The target is ferrous iron transport protein A from Eubacteriales.

Target sequence: MQTSLFSLNQLAIGQKAQIVNVEALGPLMPRMLDLGAINGTPIEALHRSPTGDPTAYFIRGTVIALRQEDAQKIVIQSFLP

Starting nanobody, numbered sequentially along the chain: QVQLVESGGGLVQAGGSLRLSCAASGSISDFLAMGWYRQAPGKQRELVAAIFSGGRIIYADSVKGRFTLSRDNAKNTVYLQMNSLKPEDTAVYYCNVLDDPQYWGQGTQVTVSS

This is the structural model for those sequences.
């Protein structure tokens, strides 16, 4: 079982992970917490825009777009089915 | 570019204590997480403890109450105080900084004899 931490922007399209920490988001942090981006919450990378940024993520039944500068501040860990 | 230097490992009897240190050289002003992993022979590397940029700390269940992670903000240094050591704590301990990219130390051996 993997237990390594990494940033959300490193999650490959089609892969899933669990949220671990969002403290580095600054002003975006309250919005992400309102969406339920708390420790243990699953998140999936869905697709990337044609220009390569932003990336669409699935979290708690909602699709959100995050630019790399924001996604790289979200700490995740592997979530293998 | 960041280089991590671990120290403090060694041989100790069960019930004893060790304090691991990890000093970071270079610039890590905006890290996401700093902490320690360990890998025992024949096992996968596992997270032991991590401190996040906002100060929250997490521990593996197997070490809660026995290990304490701390950080010296002025020195870019993290410490792992390991108390009540058990033979199953025997492993190579690796310092880690998550800051895109992720940085690893060379590892320090901790051996706990019964």
């Amino acid at each position: 079982m993997q237990t390594s931490l990494f940033s959300l922007n490193q999650l490959a399209i089609g892969q899933k992970a669990q949220i671990v920490n969002v403290e580095a988001l600054g002003p975006l942090m309250p919005r992400m917490l309102d969406l339920g981006a708390i420790n243990g919450t699953p998140i999936e990378a869905l697709h990337r825009s044609p220009t390569g940024d932003p990336t669409a993520y699935f979290i708690r039944g909602t699709v959100i777009a995050l630019r790399q500068e924001d996604a790289q501040k979200i700490v995740i860990q592997s979530f293998l089915p | 570019q960041v280089q991590l230097v671990e120290s403090g490992g060694g041989l100790v009897q069960a019930g004893g204590s060790l304090r691991l240190s990890c000093a970071a050289s270079g610039s890590i002003s905006d890290f996401l997480a700093m902490g320690w992993y360990r890998q025992a022979p024949g096992k996968q590397r596992e997270l032991v403890a991590a401190i996040f940029s906002g100060g929250r700390i997490i521990y593996a269940d197997s070490v809660k109450g026995r290990f304490t992670l701390s950080r010296d903000n002025a020195k870019n240094t993290v410490y792992l105080q390991m108390n009540s050591l058990k033979p199953e704590d025997t492993a190579v301990y690796y310092c880690n900084v998550l800051d895109d990219p992720q940085y690893w130390g060379q590892g320090t051996q901790v051996t706990v004899s019964s």

All structures here are computed models, and the binding outcomes are predicted from them rather than measured.

## F52W

In the binder's CDR2, F52 rests against target L5, V20, N21 and V75. What happens when its ring grows to tryptophan?

Result: The mutant scores far below the starting design, which remains the working design. No reliable pose emerges, perhaps because tryptophan is too bulky here.

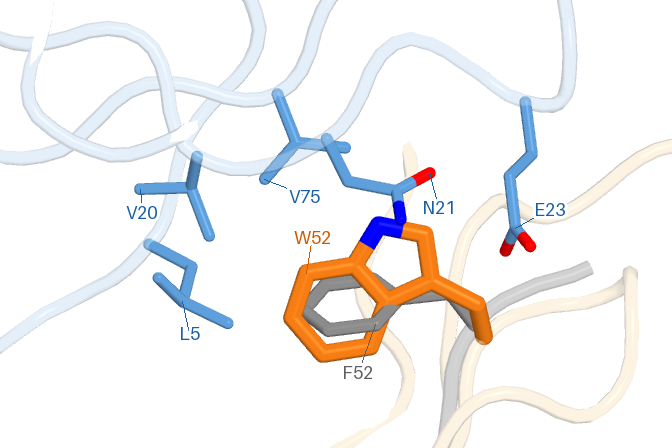
F52W laid onto the earlier pose near target L5, V20, N21 and V75, with the old side chain gray, the new one orange and target residues blue. Here and below, any dashes link polar atoms that lie close in one sampled model; the discussion ignores those that don't recur across predictions.

## D100N

Binder D100, in CDR3, hydrogen-bonds to target Q10. How does its neutral counterpart, asparagine, fare?

Result: This mutant is predicted to bind better and becomes the working design. N100 bonds instead to target S7 and the backbone of Q72, possibly because an amide can donate hydrogen bonds as well as accept them.

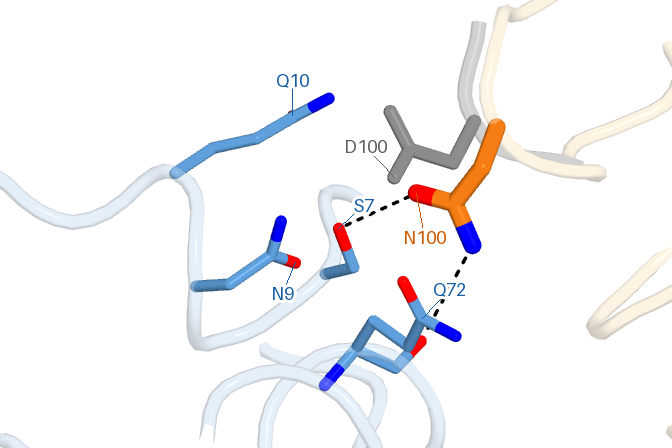
D100N with target S7, Q10 and Q72.

## F52H

Binder F52 still covers target L5, V20, N21 and V75. What does the smaller, more polar ring of histidine do?

Result: Predicted binding is far worse, and the mutant finds no convincing placement. These largely nonpolar neighbours probably suit histidine poorly.

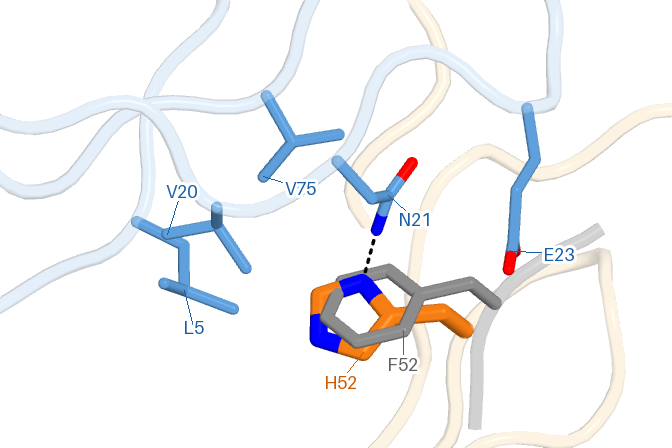
F52H with target L5, V20, N21 and V75.

## F52L

What if leucine, nonpolar but without a ring, replaces binder F52 against those same target residues?

Result: The mutant scores above the working design and replaces it. L52 touches target V20 and N21. Binder S53 gains backbone and side-chain hydrogen bonds to target N21, and binder I58 meets target L5, while binder G54 loses its backbone bond to target E23. Leucine may let the surrounding loop settle more favorably.

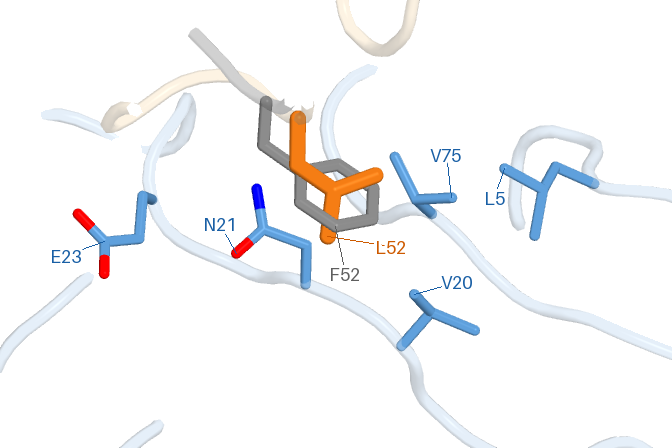
F52L with target L5, V20, N21 and E23.

## L32S

In CDR1, binder L32 lies against target K73. What follows from a change to small, polar serine?

Result: The mutant is predicted to bind far more weakly. S32 makes no lasting contact, the pose moves, and binder N100 loses its bonds to target S7 and Q72. Leucine seems to brace this side of the interface.

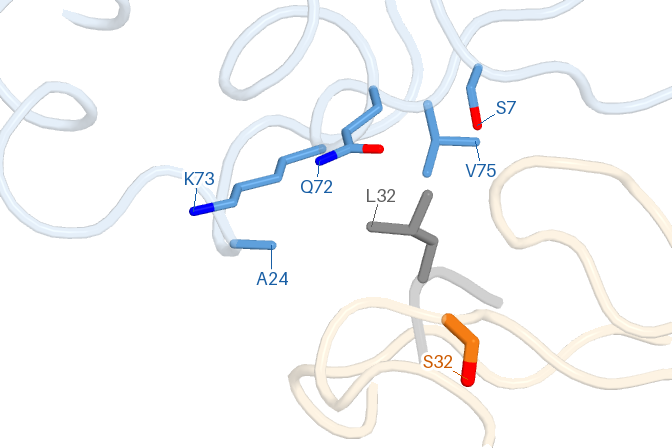
L32S with target S7, Q72 and K73.

## L52P

Binder L52 contacts target V20 and N21. How does rigid proline compare?

Result: It scores far below leucine. P52 touches only target N21. Although binder I58 reaches target V20, hydrogen bonds vanish between binder S53 and target N21 and between binder R56 and the target V20 backbone. Proline probably distorts the loop.

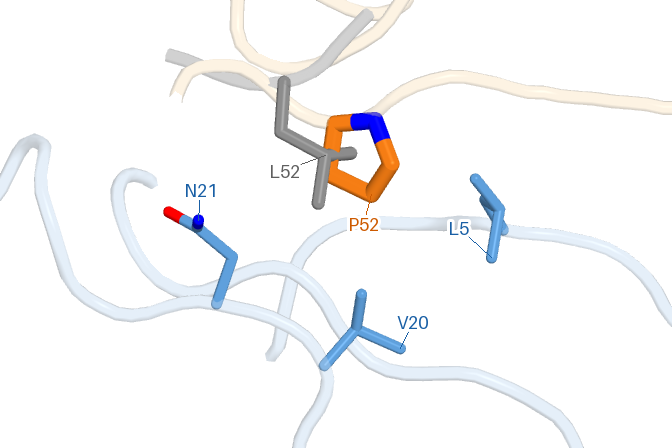
L52P with target L5, V20 and N21.

## L32H

Suppose histidine takes the place of binder L32 beside target K73. What would you expect?

Result: Binding is predicted to be far worse. H32 still meets target K73, but binder N100 again loses its bonds to target S7 and Q72. Leucine's shape and nonpolar character may matter more than simply reaching the lysine.

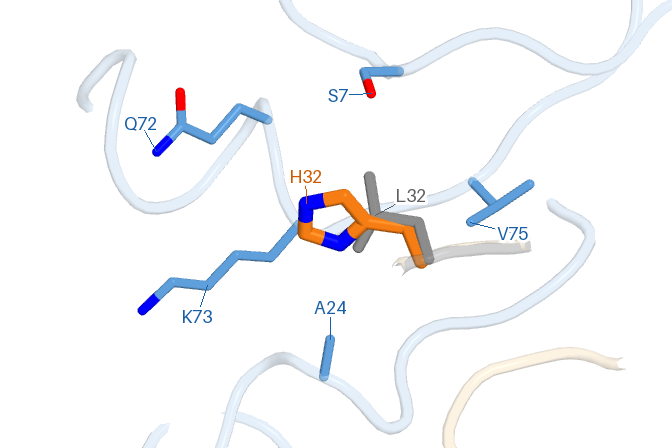
L32H with target S7, Q72 and K73.

## G54P

Binder G54, in CDR2, only grazes target E23. What comes of trading flexible glycine for proline?

Result: The mutant scores below the working design. P54 rests on target E23, but other contacts disappear: binder L47 with the target T3 backbone, the binder S53 side chain with target N21, and binder I58 with target L5. The loop may need glycine's freedom.

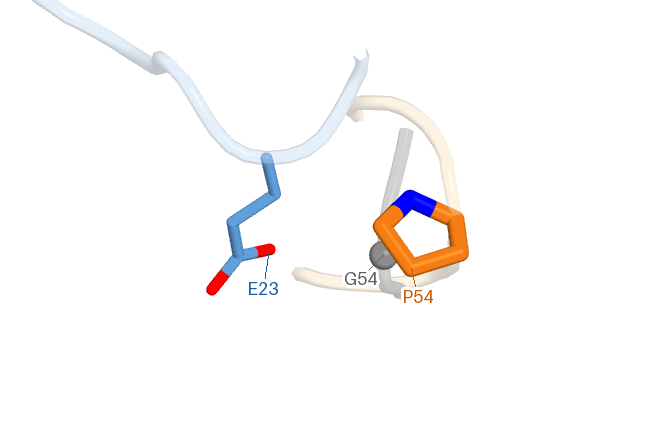
G54P with target E23.

## S53D

Binder S53 hydrogen-bonds to target N21 through both backbone and side chain. What does aspartate do in this CDR2 position?

Result: Weaker binding is predicted. D53 keeps only the backbone bond, and its negative charge may be unwelcome near target E23.

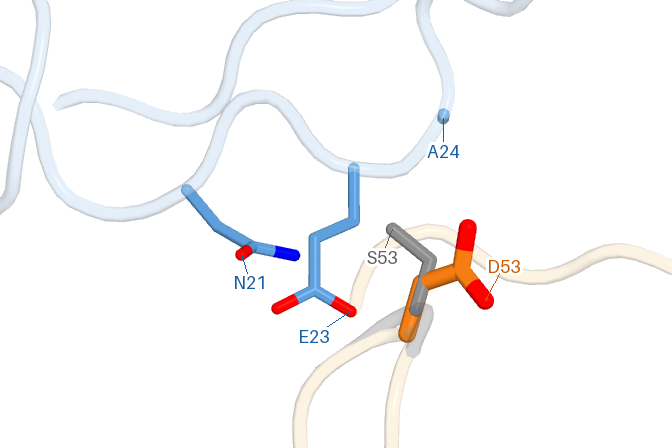
S53D with target N21, E23 and A24.

## S53T

Threonine resembles serine with an added methyl group. How does it fare in place of binder S53, the partner of target N21?

Result: The mutant is predicted to bind more tightly and becomes the working design. T53 retains the backbone bond to target N21 and nestles against target E23 and A24. That packing apparently outweighs the lost side-chain bond.

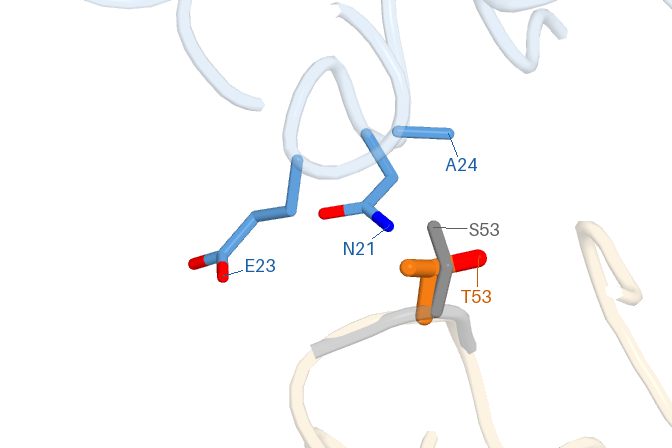
S53T with target N21, E23 and A24.

## A33P

Binder A33, in CDR1, makes only glancing contact with target L5. Does a change to proline matter?

Result: The mutant scores far below the working design, with no dependable pose. Proline restricts the backbone and removes its amide hydrogen, which could disturb the fold beside binder L32.

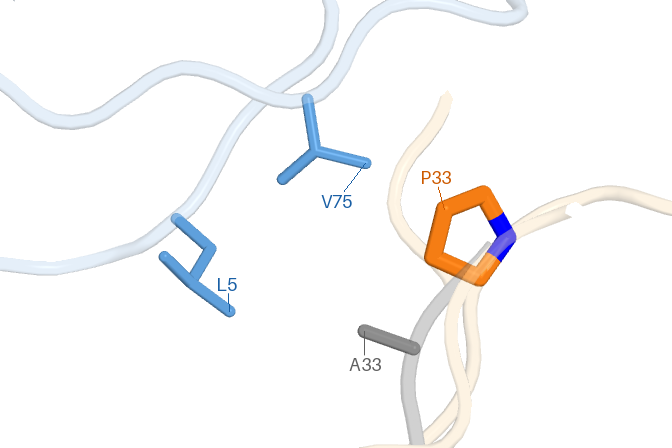
A33P with target L5 and V75.

## L52S

What happens if binder L52, lying against target V20 and N21, shrinks to serine?

Result: Predicted binding is far weaker, and the complex has no clear arrangement. Serine likely offers too little nonpolar surface to cover target V20.

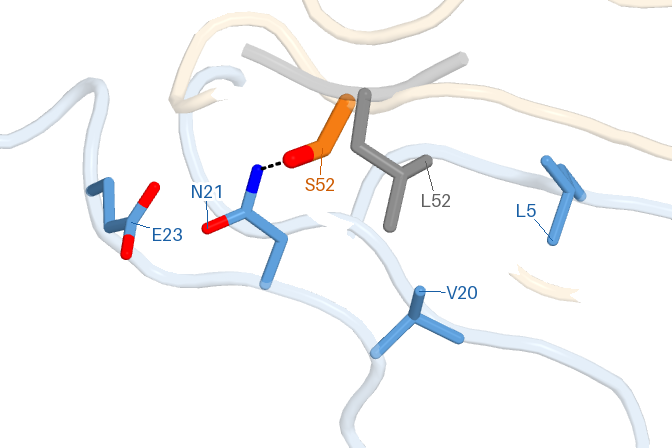
L52S with target L5, V20 and N21.

## T53N

Binder T53 bonds to target N21 through its backbone and touches target E23 and A24. How does asparagine compare?

Result: This mutant is predicted to bind worse. N53 preserves the backbone bond and the contact with target A24 but loses target E23. Threonine's compact branch probably fills the space better.

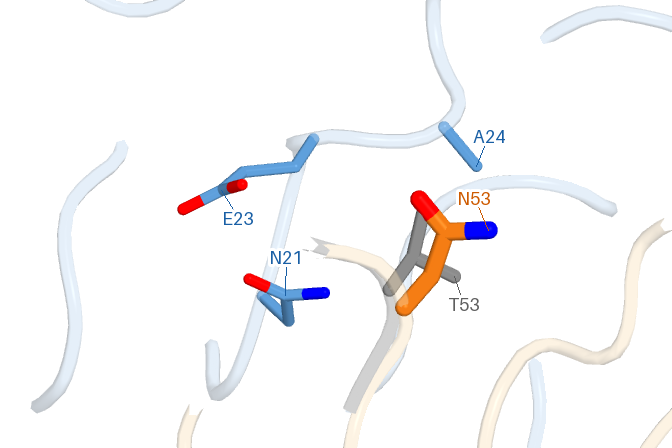
T53N with target N21, E23 and A24.

## R56H

In CDR2, binder R56 hydrogen-bonds to the target V20 backbone and leans on target N39. What does histidine make of this position?

Result: The mutant scores below the working design. H56 has no persistent partner on the target, presumably because it lacks arginine's reach.

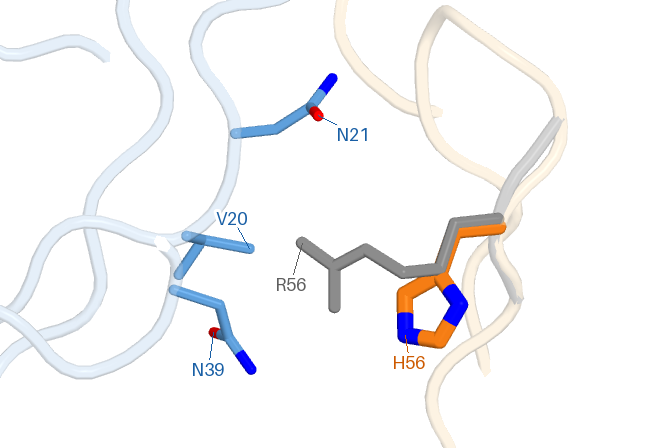
R56H with target V20, N21 and N39.

## I58M

Binder I58, also in CDR2, sits against target L5. What is the effect of the more flexible methionine?

Result: Predicted binding is about the same, so I58 stays. M58 also touches target L5, suggesting that either nonpolar side chain serves.

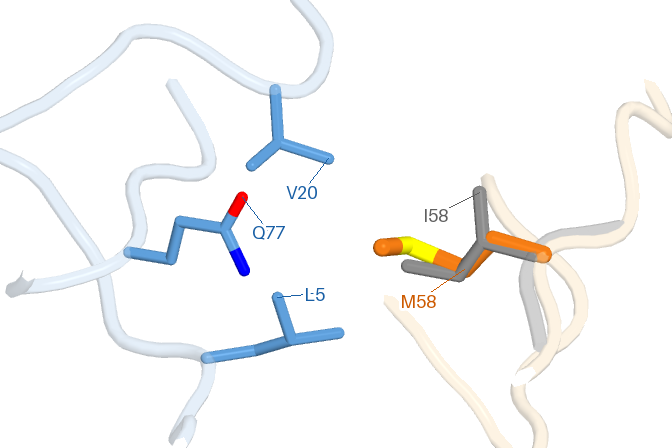
I58M with target L5, V20 and Q77.

## L98M

In CDR3, binder L98 meets the nonpolar target residues L5, F6 and V75. How does methionine fare here?

Result: The mutant scores roughly level with the working design, which keeps L98. M98 holds target L5 and F6 and exchanges V75 for S7, apparently an even trade.

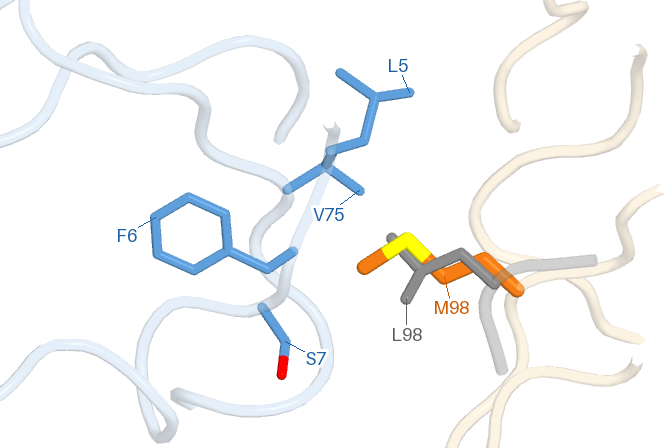
L98M with target L5, F6, S7 and V75.

## L52K

Lysine has a long carbon chain with a charged tip. What happens when it replaces binder L52 against target V20 and N21?

Result: The mutant is predicted to bind far worse and yields no trustworthy pose. Burying a charge beside target V20 is probably costly.

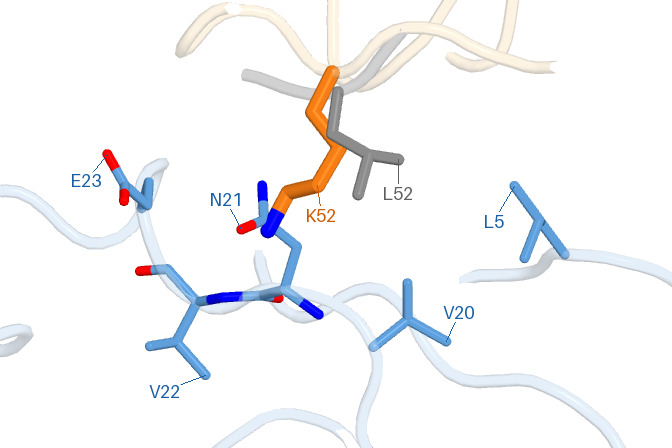
L52K laid onto the earlier pose near target L5, V20, N21 and E23.

## R56N

Binder R56 reaches target N39 and the backbone of target V20. How does asparagine, another hydrogen-bond donor, compare?

Result: It scores below arginine. N56 loses those contacts and merely brushes target E23. As with histidine, the side chain seems too short.

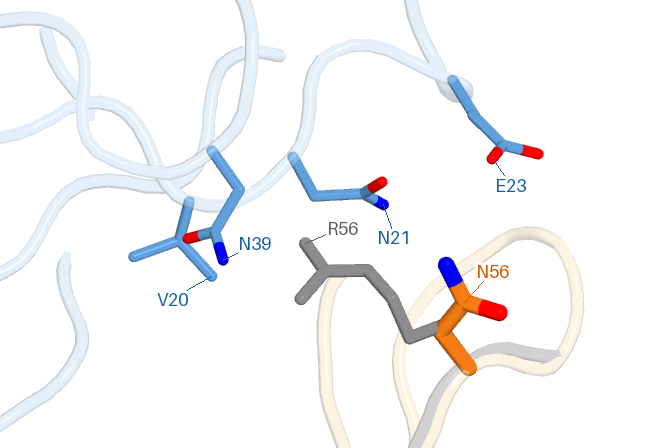
R56N with target V20, E23 and N39.

## What the predictions favor

The best design carries D100N, F52L and S53T. It is predicted to bind far better than the starting nanobody, and its interface is modelled with confidence.

Final sequence: QVQLVESGGGLVQAGGSLRLSCAASGSISDFLAMGWYRQAPGKQRELVAAILTGGRIIYADSVKGRFTLSRDNAKNTVYLQMNSLKPEDTAVYYCNVLDNPQYWGQGTQVTVSS

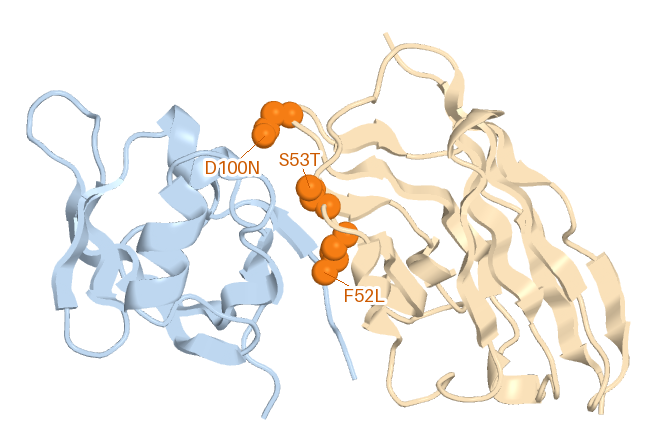
The final complex, with the target pale blue, the binder pale orange and the changed side chains as orange spheres.

The predictions favor nonpolar cover for target L5, F6 and V75. Binder I58 and L98 supply it, and methionine is tolerated at either position. Binder L32 lies against target K73 and V75, where leucine does far better than serine or histidine. Framework residues also contribute, though no mutant tests them: binder Y37 and L47 hydrogen-bond to the target backbone at L5 and T3, respectively, and binder Q44 touches target Q2.

Along target V20 to A24, the preferred CDR2 has a medium-sized nonpolar leucine at 52, a compact, branched threonine at 53 and a long arginine at 56 that reaches the target backbone. In CDR3, neutral asparagine is favored over aspartate at 100, where it bonds to the target Q72 backbone.

On the binder, the predictions argue against oversized, polar or charged residues at 52, aspartate or asparagine at 53, shorter side chains at 56, and proline at 33, 52 or 54.